# Design review: a minibinder for a Nocardia cold-shock domain

A tryptophan, its broad indole ring displayed on a beta strand, is the most distinctive residue of this site on the CSD domain-containing protein from Nocardia.

Target sequence: MPVDDKLPGWQRGQVTWFNAEKGFGYLTSASGDAVFVDYRTIDMPGYKTLSPGQTVVFTVTHTSGGPEATQVLPYPHAGDES

Starting minibinder, 77 residues: SNDEIVKRLYRKIQDLFSEIAYLLRRDDKDNNRELRRLLRKVKRLLGQLARESDDPELVAQLRAPYEFFKRQVEARQ

Predicted structure:
Amino acid sequence: MPVDDKLPGWQRGQVTWFNAEKGFGYLTSASGDAVFVDYRTIDMPGYKTLSPGQTVVFTVTHTSGGPEATQVLPYPHAGDES
Amino acid sequence: SNDEIVKRLYRKIQDLFSEIAYLLRRDDKDNNRELRRLLRKVKRLLGQLARESDDPELVAQLRAPYEFFKRQVEARQ
Repeated sequence: MPVDDKLPGWQRGQVTWFNAEKGFGYLTSASGDAVFVDYRTIDMPGYKTLSPGQTVVFTVTHTSGGPEATQVLPYPHAGDES
Repeated sequence: SNDEIVKRLYRKIQDLFSEIAYLLRRDDKDNNRELRRLLRKVKRLLGQLARESDDPELVAQLRAPYEFFKRQVEARQ
């Protein structure tokens, strides 16, 4: 079943900034919250990286440093991503 | 050359963003002074980049994360 922001615990956001060399960055959720992302949580084949403005769906946990993504997926749809 | 200056500014701004992001992960108001210092440096370098670069898309690409980080730092007060 495709993952999207309709599933419990999943929400939509956009990549605000991501440093591919260091492997971390920030998302902005649809509600405007800043969410930290570590490359290890990015569920994609190959080298795990994100691009500014890229739409994602993600799950989140709350830490002492703020919201942090627990799983991040490029936002898929039925069409080709190329 | 001007292209070398632009590349150097771009890289330096990205490194500063990484420093800001690192400090933001810490829920410690003692970092706010350093965060503000780093943001001021990014702002100065963005101004220099805008003067040196003839690519407005490059400047806009960096202004968006700058505004994002500025908002995060301001919210910590």

The tryptophan is target W17, and it shares the strand surface with the aromatic F24, Y26 and F36 and the smaller T16 and A34. The binder meets this surface mainly through helices 1 and 3. All structures and effects on binding described here are computed, and none has been measured in a laboratory. Each mutant is made from, and compared with, the working design, meaning the best design so far.

## 1. F17R and F68M

Binder F17, in helix 1, rests against target W17, while F68, in helix 3, covers target T16, Y26 and A34. Replacing both is predicted to diminish binding sharply, and the starting sequence remains the working design. No reliable pose emerges. Flexible arginine and methionine may be poor substitutes for flat rings, though their effects cannot be separated.

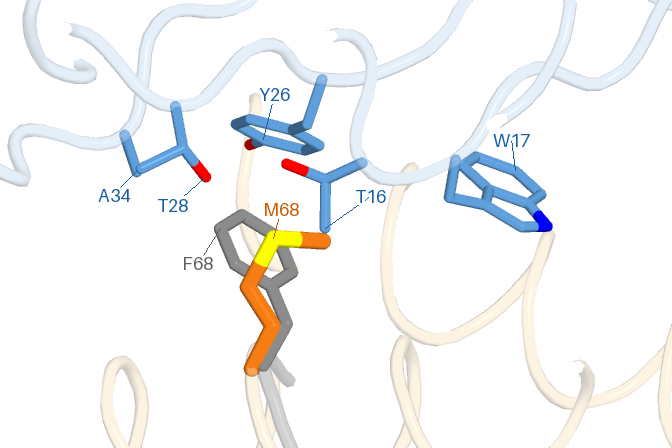
F68M near target T16, W17, Y26 and A34, with the mutant laid onto the earlier pose, the old side chain gray, the new one orange and target residues blue. Here and below, any dashes link polar atoms that lie close in one sampled model; the discussion ignores those that don't recur across predictions.

## 2. S18T and P65A

Binder S18 hydrogen-bonds to target N19 and touches W17 and K22; binder P65 meets target W17 from helix 3. The mutant comes out behind in the prediction and is dropped. T18 keeps the hydrogen bond and touches target W17 and F24, and A65 still reaches W17. Binder Y22 gains target F24, but binder A21 loses target Y26 and binder D27 loses target S64. Those losses may reflect a less favorable seating of the helices.

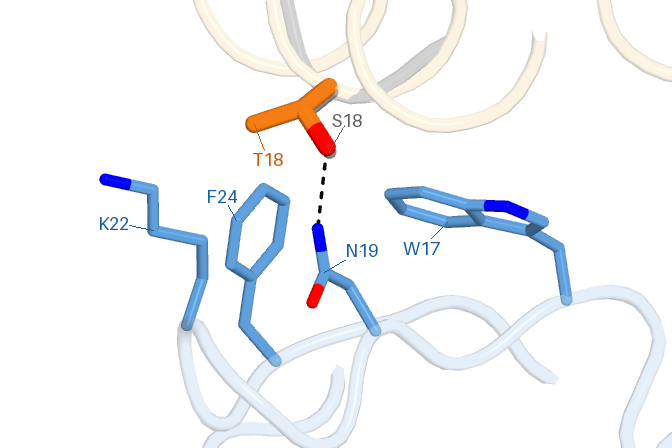
S18T with target W17, N19, K22 and F24.

## 3. L24Q and F69I

Binder L24, in helix 1, only grazes target Y26 and G65, whereas F69, in helix 3, lies against target W17 and Y26. By the score, this mutant is far inferior, and it is set aside. Q24 hydrogen-bonds to the backbone of target G65, but I69 retains only Y26. The pose shifts: binder Q14 moves its hydrogen bond from target W17 to N19, and binder D15 forms a salt bridge with target K22. Binder S18 loses its bond to N19, and binder A21 leaves W17. The new polar contacts apparently cannot repay the disturbed packing around the tryptophan.

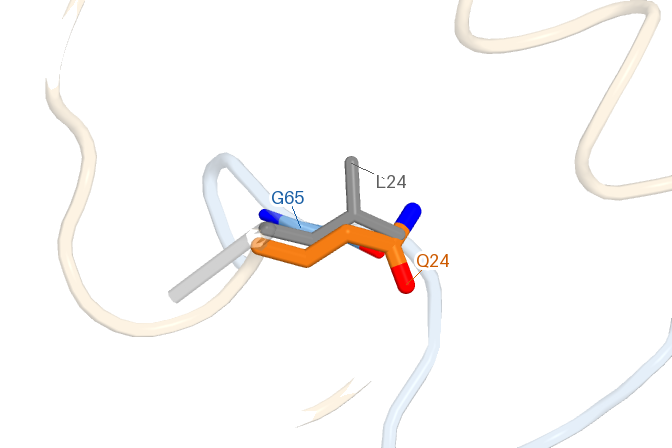
L24Q beside target G65, with the old binder laid onto the new pose.

## 4. L24V and F68L

These replacements shorten binder L24, at the fringe of target Y26 and G65, and remove the ring that F68 sets against target T16, Y26 and A34. The mutant falls far behind in the prediction, so neither is kept. V24 has no lasting target contact, and L68 holds T16 and A34 but misses Y26. Binder P65 gains target T16, while binder D27 loses target S64. The missing ring-to-ring contact is a plausible cause, although V24 may contribute.

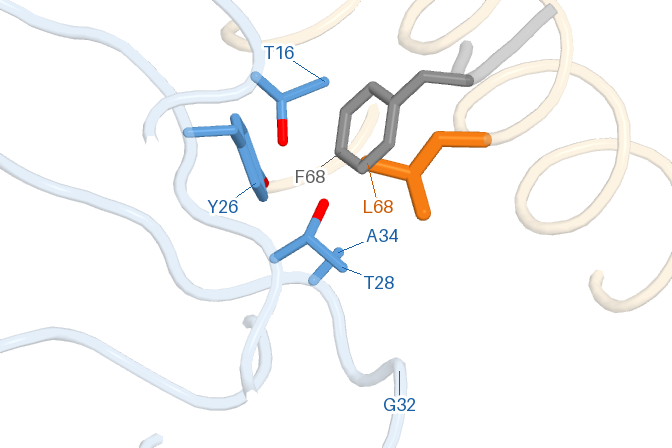
F68L with target T16, Y26, T28 and A34.

## 5. R25F and Q72K

Binder R25, in helix 1, leans on target F36, and Q72, in helix 3, touches target A34. A large drop in binding is predicted, leaving the working design unchanged. The mutant cannot be placed with confidence. Phenylalanine might seem a natural partner for F36, but arginine can lie along a ring while also offering charge, which may matter with target E68 nearby.

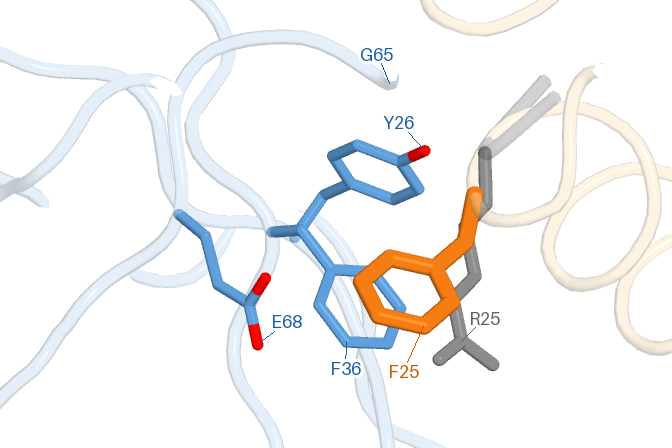
R25F near target Y26, F36 and E68.

## 6. R25Q and Q72R

Here the binder's arginine against target F36 and its glutamine against target A34 trade places. The exchange is greatly inferior by the score and is discarded, with no dependable pose to inspect. Since the binder's composition is unchanged, the location of these side chains seems to matter, beyond the net charge.

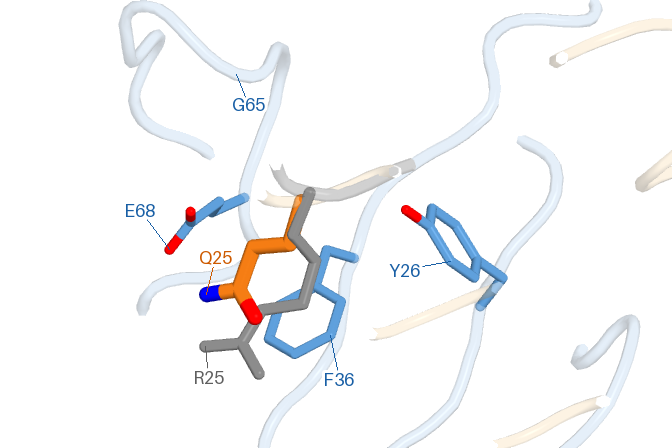
R25Q near target Y26, F36 and E68.

## 7. F17H and F69V

Binder F17 and F69 approach target W17 from different helices, and F69 also meets target Y26. This pair comes out far behind in the prediction and is not carried forward. Its binding geometry is uncertain. Histidine is smaller and more polar than phenylalanine, and valine is much shorter, so together they probably strip nonpolar cover from the indole.

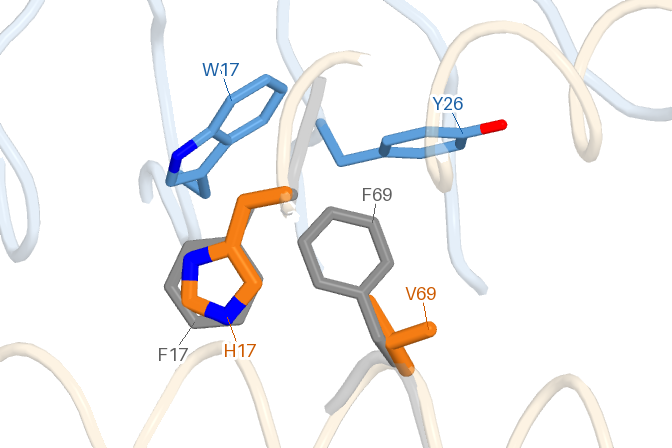
F69V and F17H with target W17 and Y26, the mutant laid onto the earlier pose.

## 8. L24I and F69W

Binder L24, brushing target Y26 and G65, becomes its beta-branched isomer, while F69, against target W17 and Y26, receives a larger ring. The replacements are predicted to diminish binding severely, and the working design stands. No trustworthy complex is modelled. If position 69 is responsible, aromatic character alone is insufficient, and the space may require the particular shape of phenylalanine.

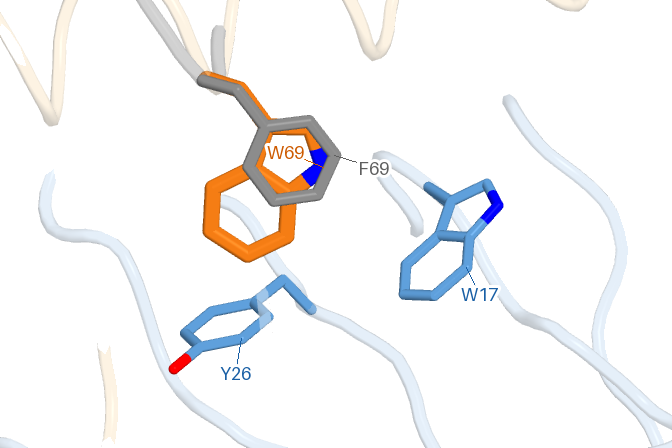
F69W beside target W17 and Y26.

## 9. F17V and L24Y

Helix 1 loses a ring at F17, which contacts target W17, and gains one at L24, which skims target Y26 and G65. The score puts this mutant far below the working design, which is retained. Without a credible pose the reason is uncertain, but a ring two turns along the helix seems unlikely to replace the one beside the tryptophan.

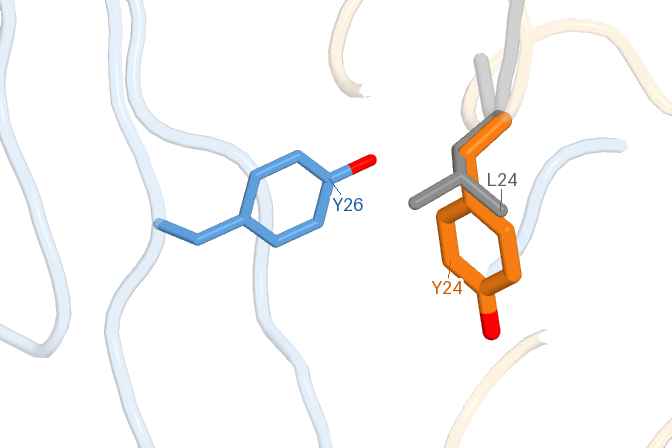
L24Y beside target Y26.

## 10. F17L and D27H

Binder F17 sits against target W17, and D27, in a binder loop, touches the target's loop residue S64. Predicted binding diminishes steeply, and both replacements are abandoned. The prediction settles on no clear arrangement. Leucine preserves hydrophobicity, so the result hints that a flat ring matters at position 17, though the loop replacement could share the blame.

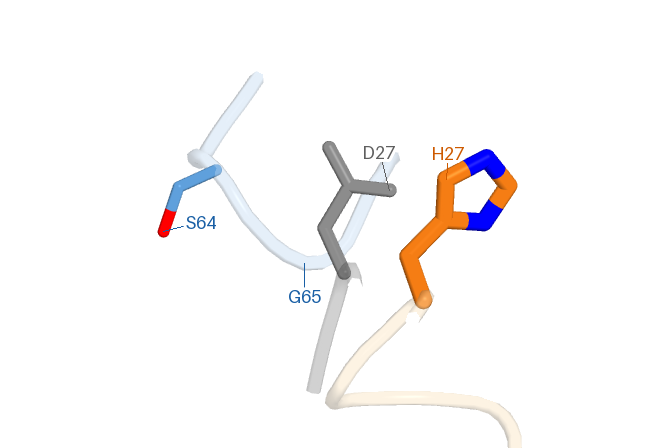
D27H near target S64 and G65.

## 11. F17Y and F68Y

A hydroxyl is added both to binder F17, on target W17, and to F68, on target T16, Y26 and A34. The mutant proves far inferior by the score and is not adopted. Although both rings survive, no convincing pose results. A hydroxyl needs room and, if buried, a hydrogen-bond partner; at least one of these positions may fail to provide that.

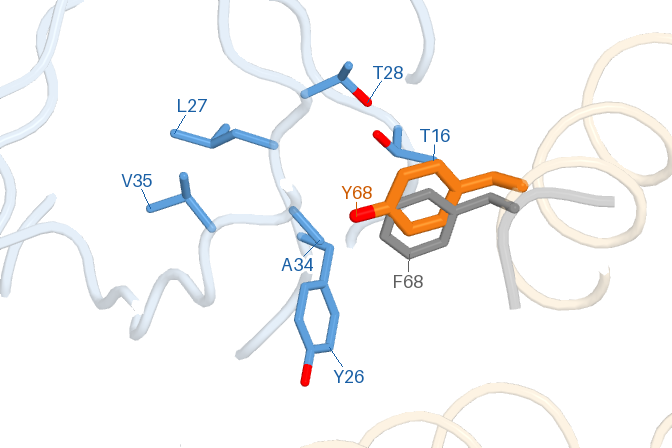
F68Y among target T16, Y26, T28 and A34.

## 12. D27E and Q72T

Binder D27, touching target S64, is lengthened, and Q72, touching target A34, is shortened. The prediction places this mutant behind the working design, which stays. E27 still meets S64, but T72 makes only glancing contact with A34. Reduced reach from helix 3 is a reasonable explanation, as is threonine's modest tendency to form helices.

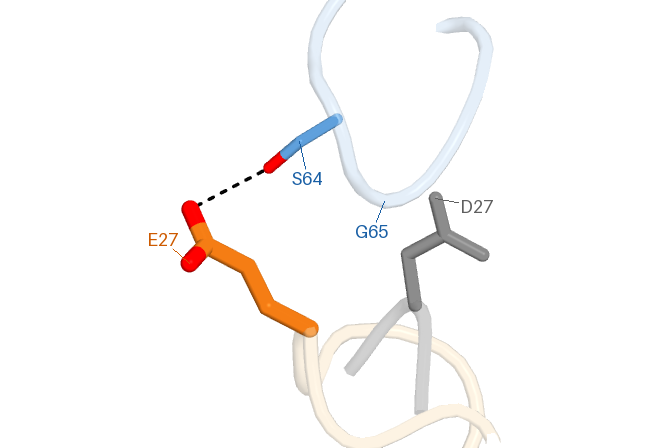
D27E near target S64 and G65.

## 13. R25Y and F68L

Binder R25 lies along target F36, and F68 spans target T16, Y26 and A34. Together these replacements are predicted to diminish binding greatly, so the starting sequence continues as the working design. The new contacts cannot be assigned reliably. Every mutant altering either position has fared badly, suggesting that both original residues are useful, although neither has been replaced alone.

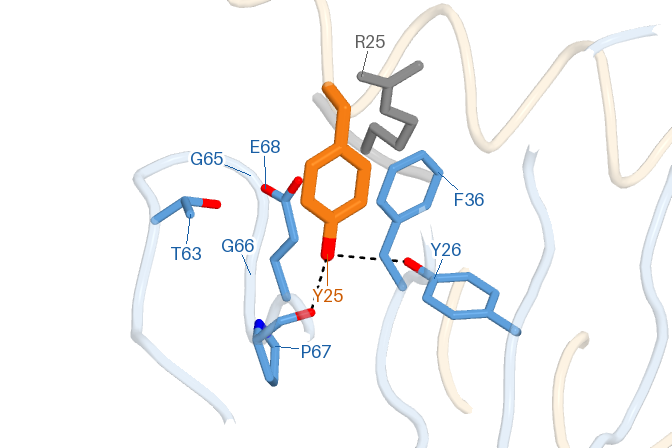
R25Y near target Y26, F36, G65 and E68.

## 14. A21V and V59I

Binder A21 points from helix 1 toward target W17, F24 and Y26; V59, in helix 3, has no persistent contact with the target. This mutant comes out ahead in the prediction and becomes the working design, with both replacements. V21 keeps alanine's partners and also reaches target F36. I59 remains off the interface, and binder D27 loses target S64. Valine's extra methyl groups probably fill space among the target's rings, though an indirect contribution from I59 cannot be excluded.

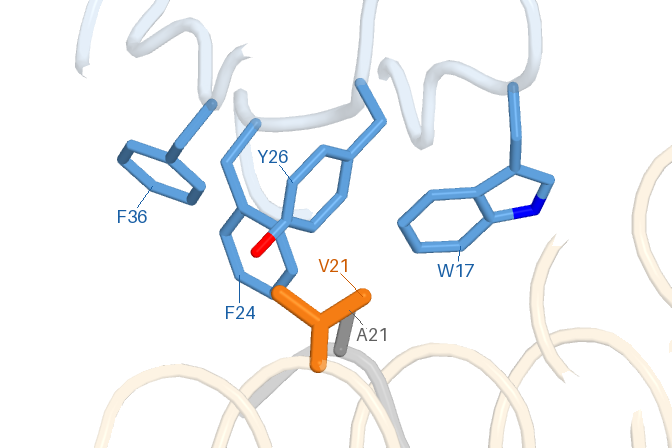
A21V among target W17, F24, Y26 and F36.

## 15. S18T and Q72M

In the new working design, binder S18 hydrogen-bonds to target N19 and touches K22 and F24, while binder Q72 scarcely reaches target A34. The pair is predicted to boost binding, and both replacements are carried forward. T18 keeps the N19 bond and the F24 contact but leaves K22. M72 settles against target Y26 and A34, where its long nonpolar chain plausibly extends the hydrophobic interface. S18T also appears in the unsuccessful mutant 2, which makes methionine an attractive explanation, but the backgrounds differ and neither replacement is isolated.

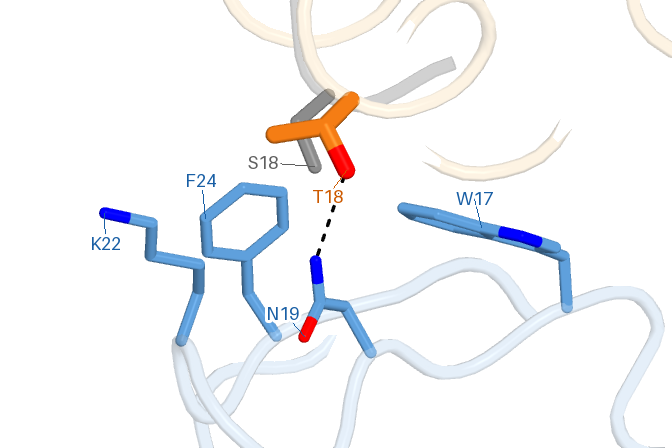
S18T with target W17, N19, K22 and F24.

## 16. A64T and P65A

In helix 3, binder A64 makes no sustained target contact, and its neighbor P65 touches target W17. Predicted binding is essentially unchanged, and the working design is kept. T64 grazes target T16, A65 maintains the W17 contact, and binder Q61 picks up target P52. The added contacts bring no evident benefit, but alanine seems able to stand in for proline in this setting.

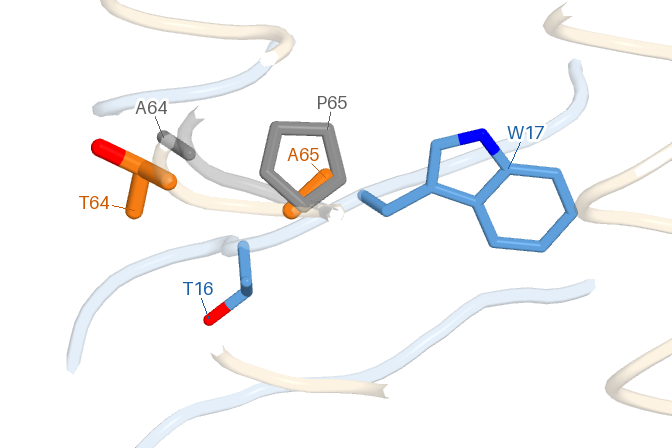
P65A and A64T beside target T16 and W17.

## The final design

The best design overall is mutant 15, which carries S18T, A21V, V59I and Q72M. It is superior to the start by the score, and its interface is predicted with confidence.

Final sequence: SNDEIVKRLYRKIQDLFTEIVYLLRRDDKDNNRELRRLLRKVKRLLGQLARESDDPELIAQLRAPYEFFKRMVEARQ

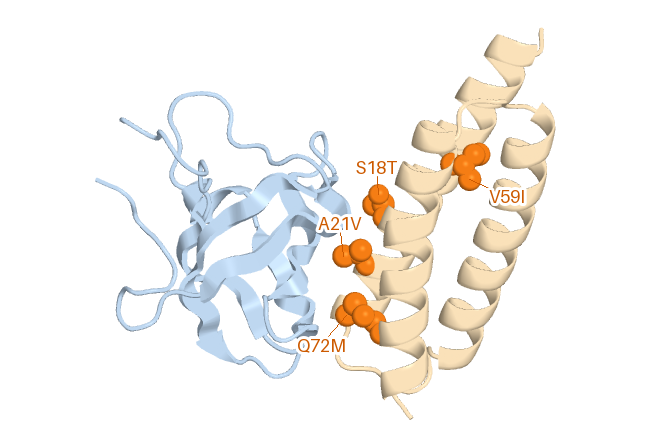
The whole final complex, with the target pale blue, the binder pale orange and side chains that differ from the start as orange spheres.

## What this target wants from a binder

The predictions favor closely fitted nonpolar cover over the target's aromatic strands. Binder F17, V21, P65 and F69 gather around target W17, with V21 also reaching F24, Y26 and F36. Binder F68 covers target T16, Y26 and A34, and binder M72 extends that patch. The preferred pattern is phenylalanine at binder positions 17, 68 and 69, a compact branched hydrophobe at 21, a small residue at 65 and a long nonpolar chain at 72.

Around this core, the favored model has hydrogen bonds from binder Q14 to target W17 and from binder T18 to target N19, a role serine also fills. Binder Y22 rests on target F24, and binder R25 combines contact with target F36 and a salt bridge to target E68.

Because all replacements come in pairs, preferences at single positions remain inferences. With that caution, the predictions argue against shrinking, enlarging or adding polarity to the binder's interface phenylalanines, against replacing its R25, and against accepting new polar contacts at the edge in exchange for packing on target W17 and Y26.